# Reading a minibinder's interface with the QdtA cupin domain

A tryptophan, set in a strand and carrying a broad aromatic ring, is the most distinctive residue of this site on a bacterial sugar 3,4-ketoisomerase QdtA cupin domain-containing protein. The design facing it is a 77-residue minibinder.

Target sequence: MSVGKDKKTMYYNEVKEIELPKIKDLRGNLTFLEQNNHIPFPIKRVYWIYDVPGGENRGGHAFKNTSEFIIPLSGGFTVDIKRGEKKSFFQLTQTNKGLYVPAMTWRKIGSFISNSVCLVITDTEFKDNIYIRDFMEYIKIYNTL

Starting binder: VIIVIVHVPSLDNPKEDAKESLEIVKKAMGYVPEDRKVAVILVAKNPEGRPELIVVVIQNGKQEVYPGDQGEVSPKN

Computed backbone of the complex, before any changes:
């Protein structure tokens, strides 16, 4: 992943929480984001995960070529992260605070609160995703970077 | 591409909810972009407390509504 010279497009090489603009109104709040501005990648796909049964996890893979931004549209959940063998976790409960997950990051989404909706924004279309679903394979590839 | 997320009281009338999306974009950004695609994600709770959503994609003054059970949208430029 390369880092751009100007402020318009910036690829981070680390997992990062990003706070989005929040516009407060007496009748409701809204948040927004623009590709290559609030998040450091172009938006090619938006999908959402919902109706997750109690105790279930989603993910448990890395994308070889896809960066993600993960937002709790409703409820909340935890994102478990491995960068190589380094572990971290992030609890996401506010719609205007999302998690940037660059390519070659092993991640798993779990601990869903009842009636949660997890929005995932990516820089590849589904047909172009390259998954690494075996952790040992992930580590092997990661160590050649 | 711009994504706007707003929580609304209900999604009982999708046509009226979709019409409001242009005002939502204007409130969020101060204007309605004509050179970019905007996806407005409207989120509500139904009477049983479960979340519902629709996605309204706006480009060149045209709107396209995607139901929440579709599970995804690909907002290409």
């Amino acid at each position: 992943m390369s880092v751009g010279k100007d402020k318009k497009t910036m690829y981070y090489n680390e997992v990062k929480e990003i706070e989005l603009p929040k516009i407060k109104d007496l009748r409701g709040n809204l948040t927004f984001l623009e590709q290559n501005n609030h998040i450091p990648f172009p938006i090619k796909r938006v999908y959402w995960i919902y109706d997750v049964p109690g105790g279930e996890n989603r993910g448990g893979h890395a994308f070889k070529n896809t960066s993600e931004f993960i937002i709790p549209l409703s409820g909340g959940f935890t994102v478990d992260i491995k960068r190589g063998e380094k572990k971290s976790f992030f609890q996401l409960t506010q719609t205007n605070k999302g998690l940037y997950v660059p390519a070659m990051t092993w991640r798993k989404i779990g601990s869903f609160i009842s009636n949660s909706v997890c929005l995932v924004i990516t820089d590849t279309e589904f047909k172009d995703n390259i998954y690494i679903r075996d952790f040992m394979e992930y580590i092997k590839i990661y160590n050649t970077l | 591409v711009i994504i706007v997320i707003v929580h609304v009281p209900s999604l009982d009338n999708p046509k009226e909810d979709a019409k409001e999306s242009l005002e939502i974009v204007k409130k969020a950004m101060g204007y309605v972009p004509e050179d970019r695609k905007v996806a407005v994600i409207l989120v509500a709770k139904n009477p049983e407390g479960r979340p519902e959503l629709i996605v309204v994609v706006i480009q060149n003054g045209k709107q396209e509504v995607y139901p929440g059970d579709q599970g995804e949208v690909s907002p290409k430029n």

All structures and effects here are computed, and none has been confirmed by experiment. Each variant is compared with the reference, the best design up to that point, and mutations always belong to the binder.

## 1. Ile3Arg

What does arginine do in the binder's first strand?

Prediction: Computed binding goes down sharply. Binder Ile3 pairs its backbone with target Leu33 and rests against Leu33, Ile43 and Ile121. The arginine variant cannot be placed reliably, probably because these hydrophobic neighbors offer nothing to offset burying a charge.

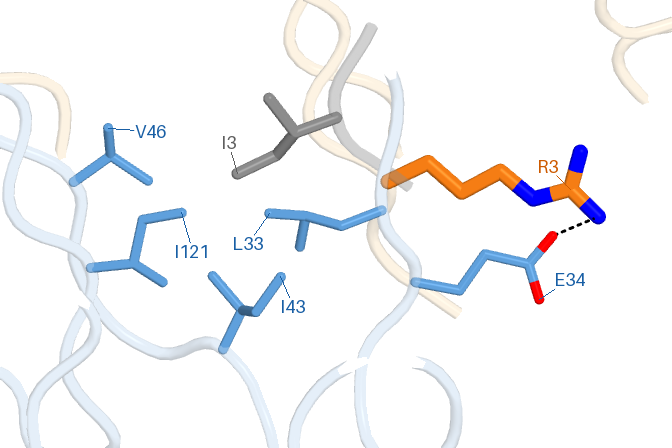
Ile3Arg, with the old side chain gray, the new one orange, and target residues including Leu33, Ile43 and Ile121 blue. Only one of the repeated predictions is pictured each time, with dashes for its possible hydrogen bonds; the discussion ignores those that don't recur across predictions.

## 2. Ile2Lys + His7Val

How does the first strand respond to lysine and valine?

Prediction: The pair is computed to be strongly unfavorable. Lys2 still meets target Glu34, but Val7 lacks histidine's hydrogen bond to the target Leu73 backbone. The pose shifts, with binder residues 3 and 7 now pairing with target Gln35 and Thr31. This suggests a slipped strand register, though neither mutation can be blamed alone.

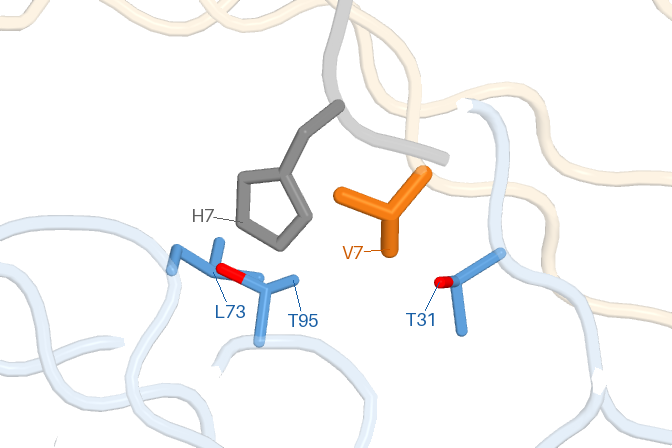
His7Val near target Thr31, Leu73 and Thr95, with the old binder overlaid on the new pose.

## 3. Leu53Ser

What happens with a small polar residue in the third strand?

Prediction: It is expected to reduce affinity greatly. Binder Leu53 lies against target Trp48, whereas serine finds no lasting partner. It is probably too short to cover the ring, leaving the hydrophobic interface less well filled.

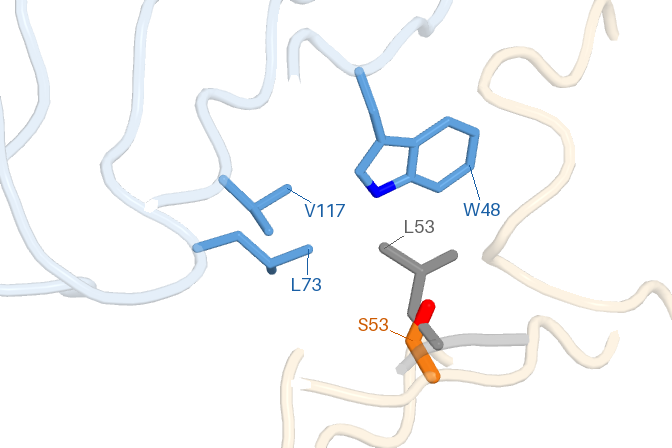
Leu53Ser beside target Trp48, Leu73 and Val117.

## 4. Leu53Phe + Pro75Ser

What about phenylalanine there, with serine in the C-terminal loop?

Prediction: Computed binding goes down. Phe53 keeps target Trp48 and also reaches Leu73 and Val117. Ser75 trades proline's packing against target Arg45 and Val46 for contact and a backbone hydrogen bond with Lys44. The first strand loses packing with target Leu33 and Ile71, so the added contacts may come at the expense of fit elsewhere.

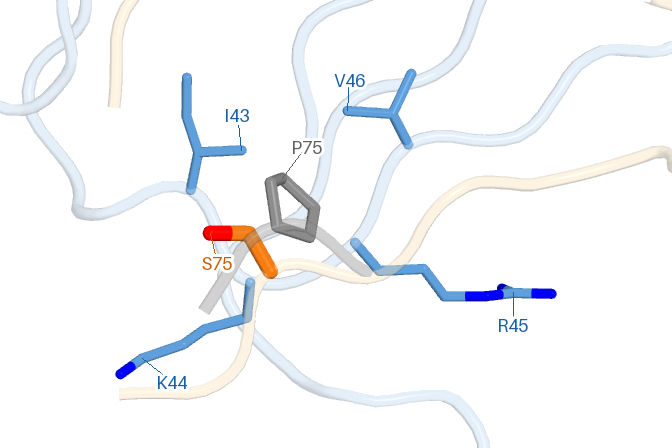
Pro75Ser alongside target Lys44, Arg45 and Val46.

## 5. Ile2Ala + Arg50Tyr

What follows from alanine in the first strand and tyrosine in the third?

Prediction: Expected affinity is about the same. Ala2 still touches target Glu34, while Tyr50 exchanges a salt bridge to target Asp51 for packing against Asn115. That bridge seems dispensable, although new contacts with target Phe32 and Glu34 may mask a cost.

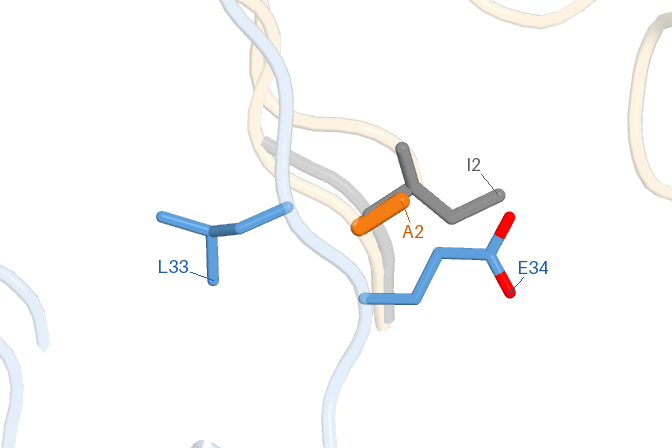
Ile2Ala next to target Leu33 and Glu34.

## 6. Gly71Pro + Val73Ile

How do a more rigid loop and a bulkier fifth strand fare?

Prediction: The combination is computed to be neutral. Both positions keep their backbone bonds, to target Trp48 and Val46 respectively. Both side chains add packing against Trp48, and proline reaches target Tyr50. Losses elsewhere, including binder Lys76's salt bridge to target Glu125, may cancel these gains.

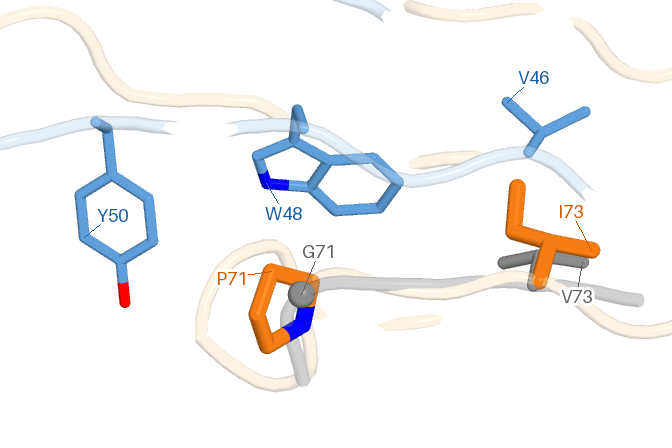
Gly71Pro + Val73Ile facing target Val46, Trp48 and Tyr50.

## 7. Gly71Ser

What does serine alone do at that loop position?

Prediction: Computed binding goes up, and this variant becomes the reference. The backbone bond to target Trp48 persists with no new local contact. Farther away, binder helix residues Ile24 and Val25 gain contact with target Ile23 and Phe32. Serine may favor a suitable loop shape, but its own contacts do not explain the gain.

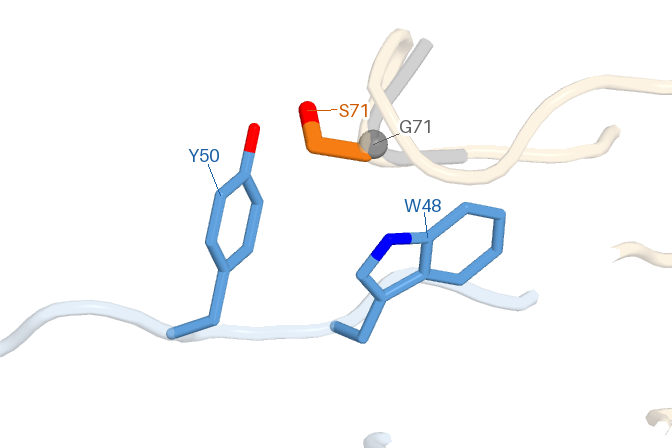
Gly71Ser near target Trp48 and Tyr50.

## 8. Glu20Tyr + Ser74Gln

What is the effect of tyrosine in the helix and glutamine in the fifth strand?

Prediction: Together they are expected to reduce affinity substantially. Tyr20 lies against target Arg27 but cannot reproduce glutamate's salt bridge. Gln74 loses serine's hydrogen bond to the target Lys44 backbone and only grazes the surface. Either loss could matter, and a new bridge from binder Glu23 to Arg27 does not rescue the variant.

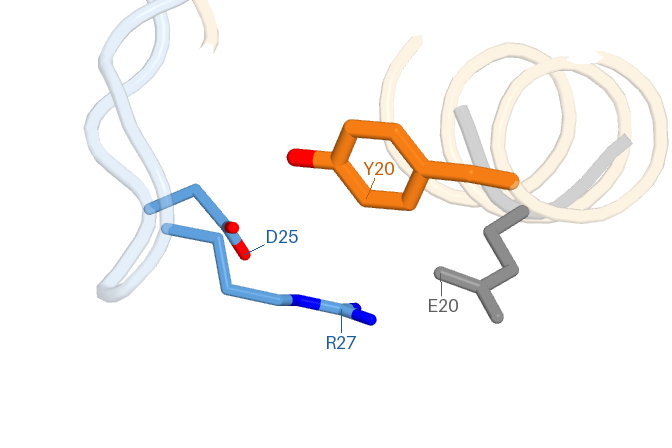
Glu20Tyr by target Asp25 and Arg27, with the old binder superimposed on the new pose.

## 9. Ile3Lys + Ile5Gln

What if two first-strand isoleucines become polar?

Prediction: Computed binding falls steeply, and no dependable bound arrangement emerges. In the reference, binder Ile3 contacts target Leu33 and Ile43, while binder Ile5 sits against target Ile71, Leu73 and Thr95. As with Ile3Arg, the likely problem is placing strongly hydrated groups against a largely nonpolar surface.

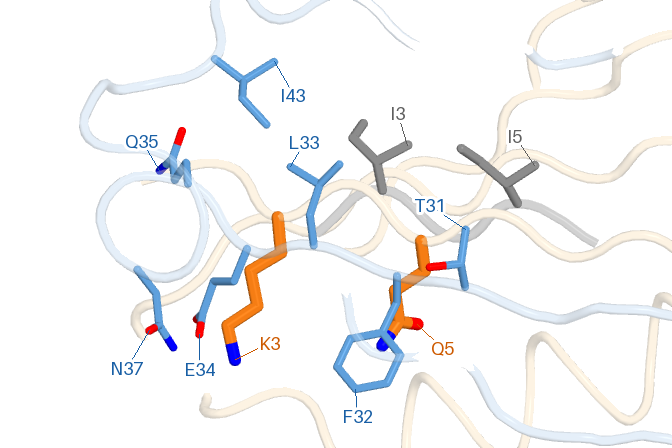
Ile3Lys + Ile5Gln laid onto the earlier pose, near target Thr31, Leu33 and Ile43.

## 10. Arg36Phe + Lys76Arg

How does the binder respond to replacing two charged loop residues?

Prediction: Computed binding hardly moves. Phe36 gives up the salt bridge to target Glu34 and merely brushes it, while Arg76 does not maintain lysine's bridge to target Glu125. These ion pairs probably contribute little, as is common where water competes for the charges.

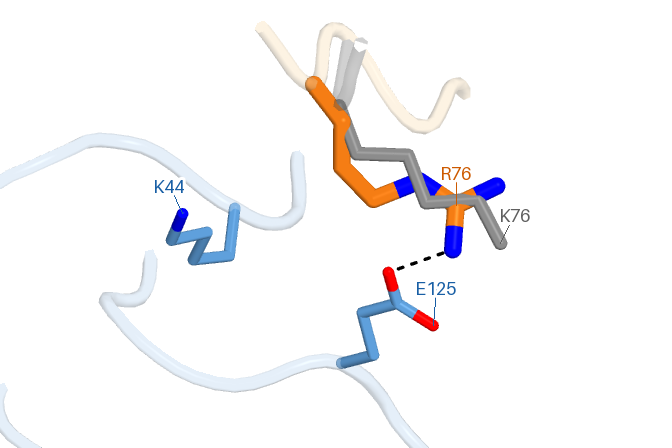
Lys76Arg with target Lys44 and Glu125.

## 11. Ile3Val + Arg36Glu

What comes of shortening position 3 and reversing the charge at 36?

Prediction: No appreciable change in affinity is expected. Val3 keeps its backbone bond and packing with target Leu33 but no longer reaches Ile43. Glu36 puts a like charge near target Glu34 without an evident penalty. Position 3 appears to depend more on hydrophobic character than on exact size.

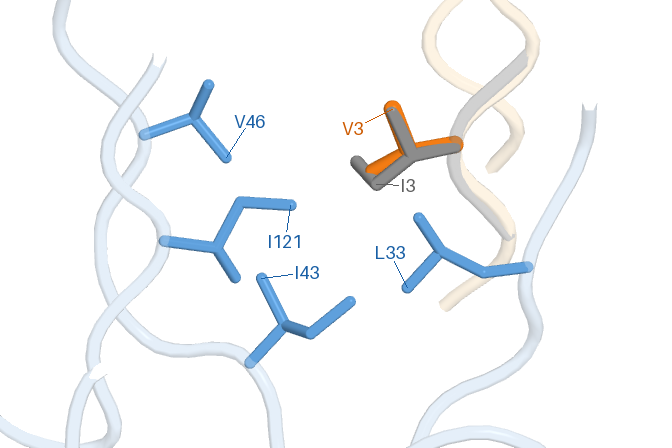
Ile3Val among target Leu33, Ile43, Val46 and Ile121.

## 12. Val6His + Pro75Leu

What do histidine in the first strand and leucine in the C-terminal loop do?

Prediction: The pair is computed to be favorable and joins Gly71Ser in the reference. His6 retains valine's contact with target Leu30 and adds hydrogen bonds to Asp25 and the Gly28 backbone. Leu75 stays against target Val46 and forms a backbone bond with Lys44, plausibly through the amide hydrogen that proline lacks. Either mutation, or both, may account for the gain.

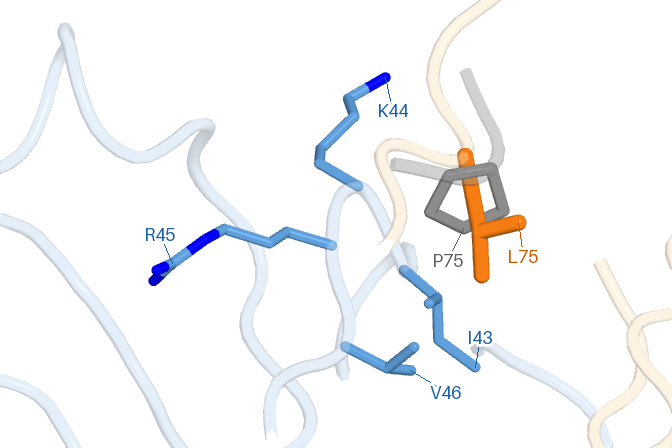
Pro75Leu beside target Ile43, Lys44, Arg45 and Val46.

## 13. His6Arg + Ser71Gly

What if position 6 becomes arginine while 71 returns to glycine?

Prediction: Computed binding holds roughly level. Arg6 forms a salt bridge with target Asp25 and keeps the Gly28 and Leu30 contacts, though it approaches positively charged Arg27. Gly71 loses the hydrogen bond that serine makes to target Tyr50 in this reference. The mutations could offset each other, and neither is carried forward.

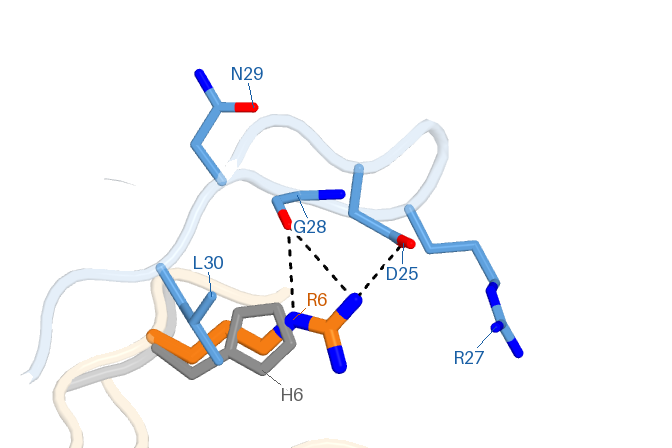
His6Arg near target Asp25, Arg27, Gly28 and Leu30.

## 14. His7Asn

How does a smaller polar residue fare at first-strand position 7?

Prediction: The mutation is computed to be about neutral. Asparagine gives up histidine's contacts with target Leu73 and Thr95, but keeps backbone pairing with Asn29 and adds hydrogen bonds to the Gly28 and Asn29 backbones. One set of polar contacts seems to substitute for another.

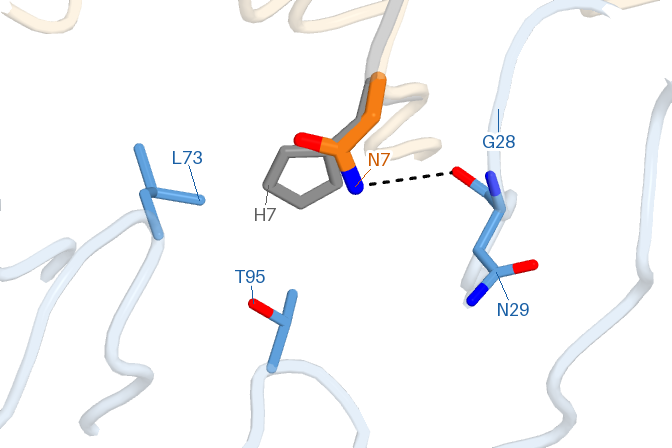
His7Asn with target Gly28, Asn29, Leu73 and Thr95.

## 15. Ile41Val

What happens when this second-strand side chain loses a carbon?

Prediction: Expected affinity stays much the same. Binder Ile41 rests against target Leu119, whereas valine only skims Leu73. The Leu119 contact therefore appears to contribute little.

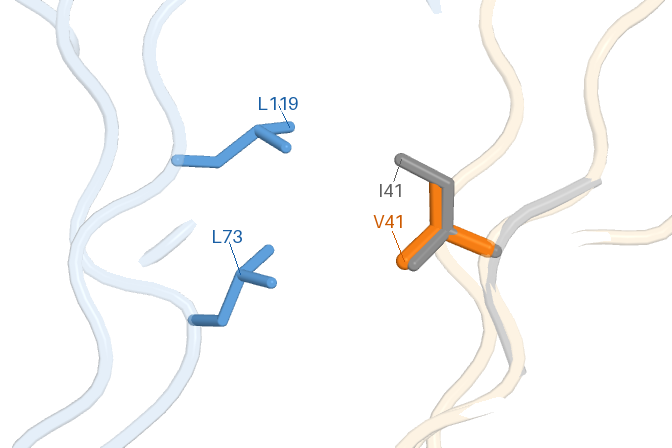
Ile41Val near target Leu73 and Leu119.

## 16. Val1Glu + His6Ser

What follows from an acidic first residue and serine at position 6?

Prediction: The pair is expected to reduce affinity. Glu1 keeps valine's contacts with target Gln35 and Ile43 and adds hydrogen bonding to Gln35. Ser6 still touches target Leu30 but loses the bonds to Asp25 and Gly28. Its short reach is a plausible cause, although a cost from glutamate cannot be excluded.

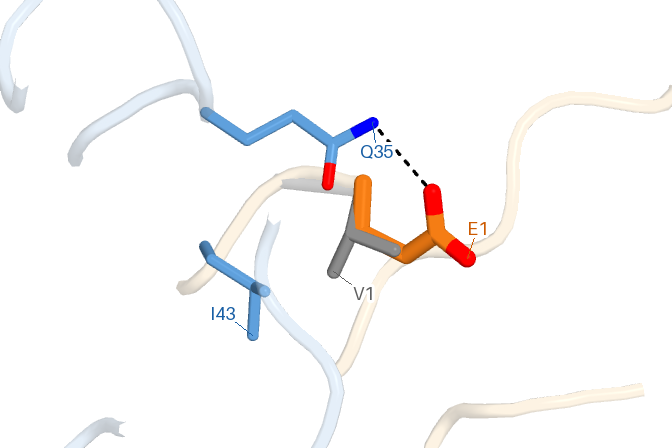
Val1Glu beside target Gln35 and Ile43.

## 17. Leu53Lys + Glu72Ala

How do lysine in the third strand and alanine in the fifth fare?

Prediction: Computed binding is essentially unchanged. Lys53 lies against target Trp48, its long hydrocarbon stem probably standing in for leucine as serine cannot. Ala72 keeps contact with target Tyr47 and loses the salt bridge to Arg45, with no net cost apparent.

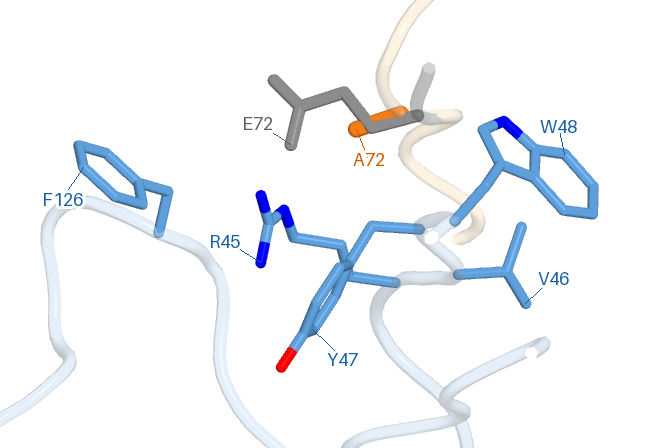
Glu72Ala facing target Arg45, Tyr47 and Phe126.

## 18. Pro9Tyr + Val73Tyr

What do tyrosines do in the loop after the first strand and in the fifth strand?

Prediction: This variant is computed to be unfavorable. Tyr9 stays against target Arg27 and adds a hydrogen bond to the Leu26 backbone. Tyr73 keeps its backbone pairing but packs against target Val46 instead of Trp48, while binder Lys76 loses its backbone bond to target Lys44. Bulk at 73 or lost rigidity at 9 may be responsible.

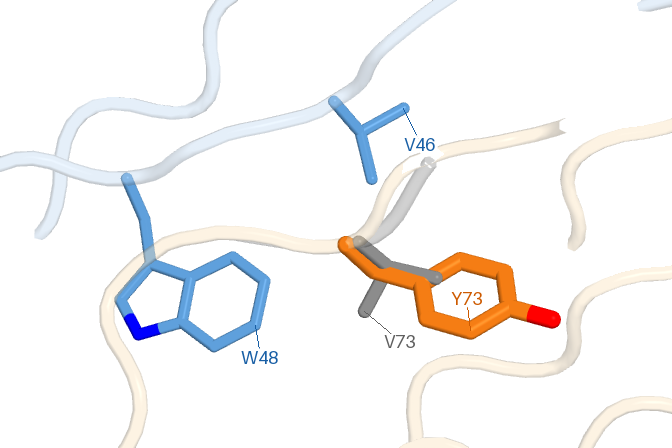
Val73Tyr next to target Val46 and Trp48.

## 19. Met29Tyr + Ile41Trp

What is the effect of large aromatics in the helix and second strand?

Prediction: Little change in affinity is expected. Tyr29 keeps target Phe32 and Glu34, reaches His38, and hydrogen-bonds to Glu34 and Asn37. Trp41 extends beyond target Leu119 to Val46 and Trp48. Binder Leu75 and Val73 lose their packing against those same two residues, so tryptophan may simply replace existing contacts.

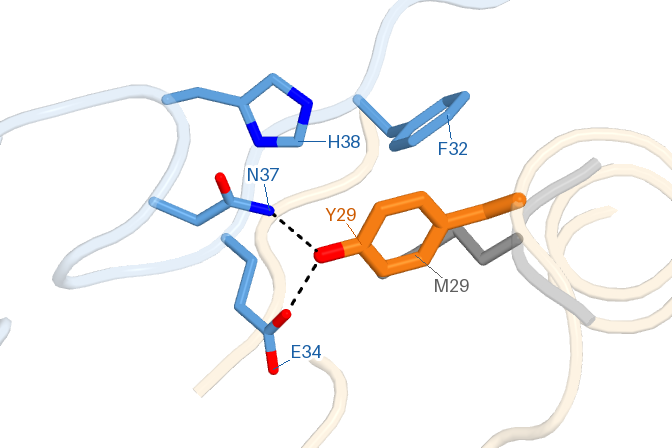
Met29Tyr among target Phe32, Glu34, Asn37 and His38.

## What does this target want from a binder?

The best design is variant 12, carrying Val6His + Gly71Ser + Pro75Leu. Together these mutations are expected to enhance affinity greatly over the start, and the interface is predicted with confidence.

Final binder: VIIVIHHVPSLDNPKEDAKESLEIVKKAMGYVPEDRKVAVILVAKNPEGRPELIVVVIQNGKQEVYPGDQSEVSLKN

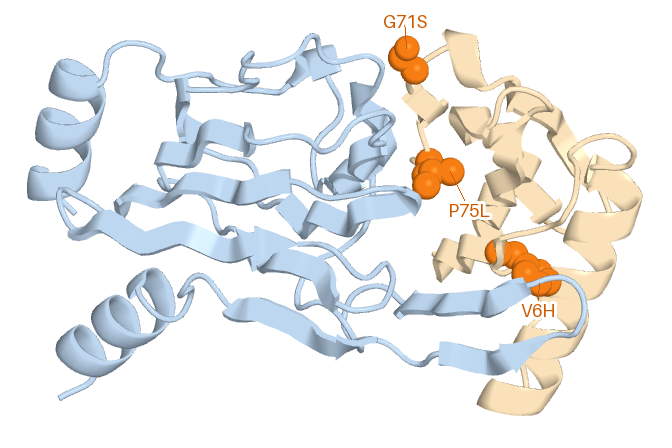
The final complex, with the target pale blue, the binder pale orange and side chains that differ from the start as orange spheres.

The predictions favor two stretches of backbone pairing: binder residues 1 to 7 along target Asn29 to Gln35, and binder residues 71 to 76 along target Lys44 to Trp48. Supporting these are a hydrophobic residue at binder position 3 and probably at 5, a side chain at 53 with enough hydrocarbon to reach target Trp48, and valine or isoleucine at 73.

Around this core, they favor serine at binder position 71. Evidence from paired mutations also points to histidine or arginine at 6 facing target Asp25, glutamate at 20 facing target Arg27, serine at 74 and leucine at 75. Histidine and asparagine both suit position 7.

The predictions argue against positive charge at binder position 3 and serine at 53, and more tentatively against valine at 7 and aromatic bulk at 53 or 73. Salt bridges from binder positions 36, 50, 72 and 76 appear replaceable, and extra contacts alone do not ensure better computed binding.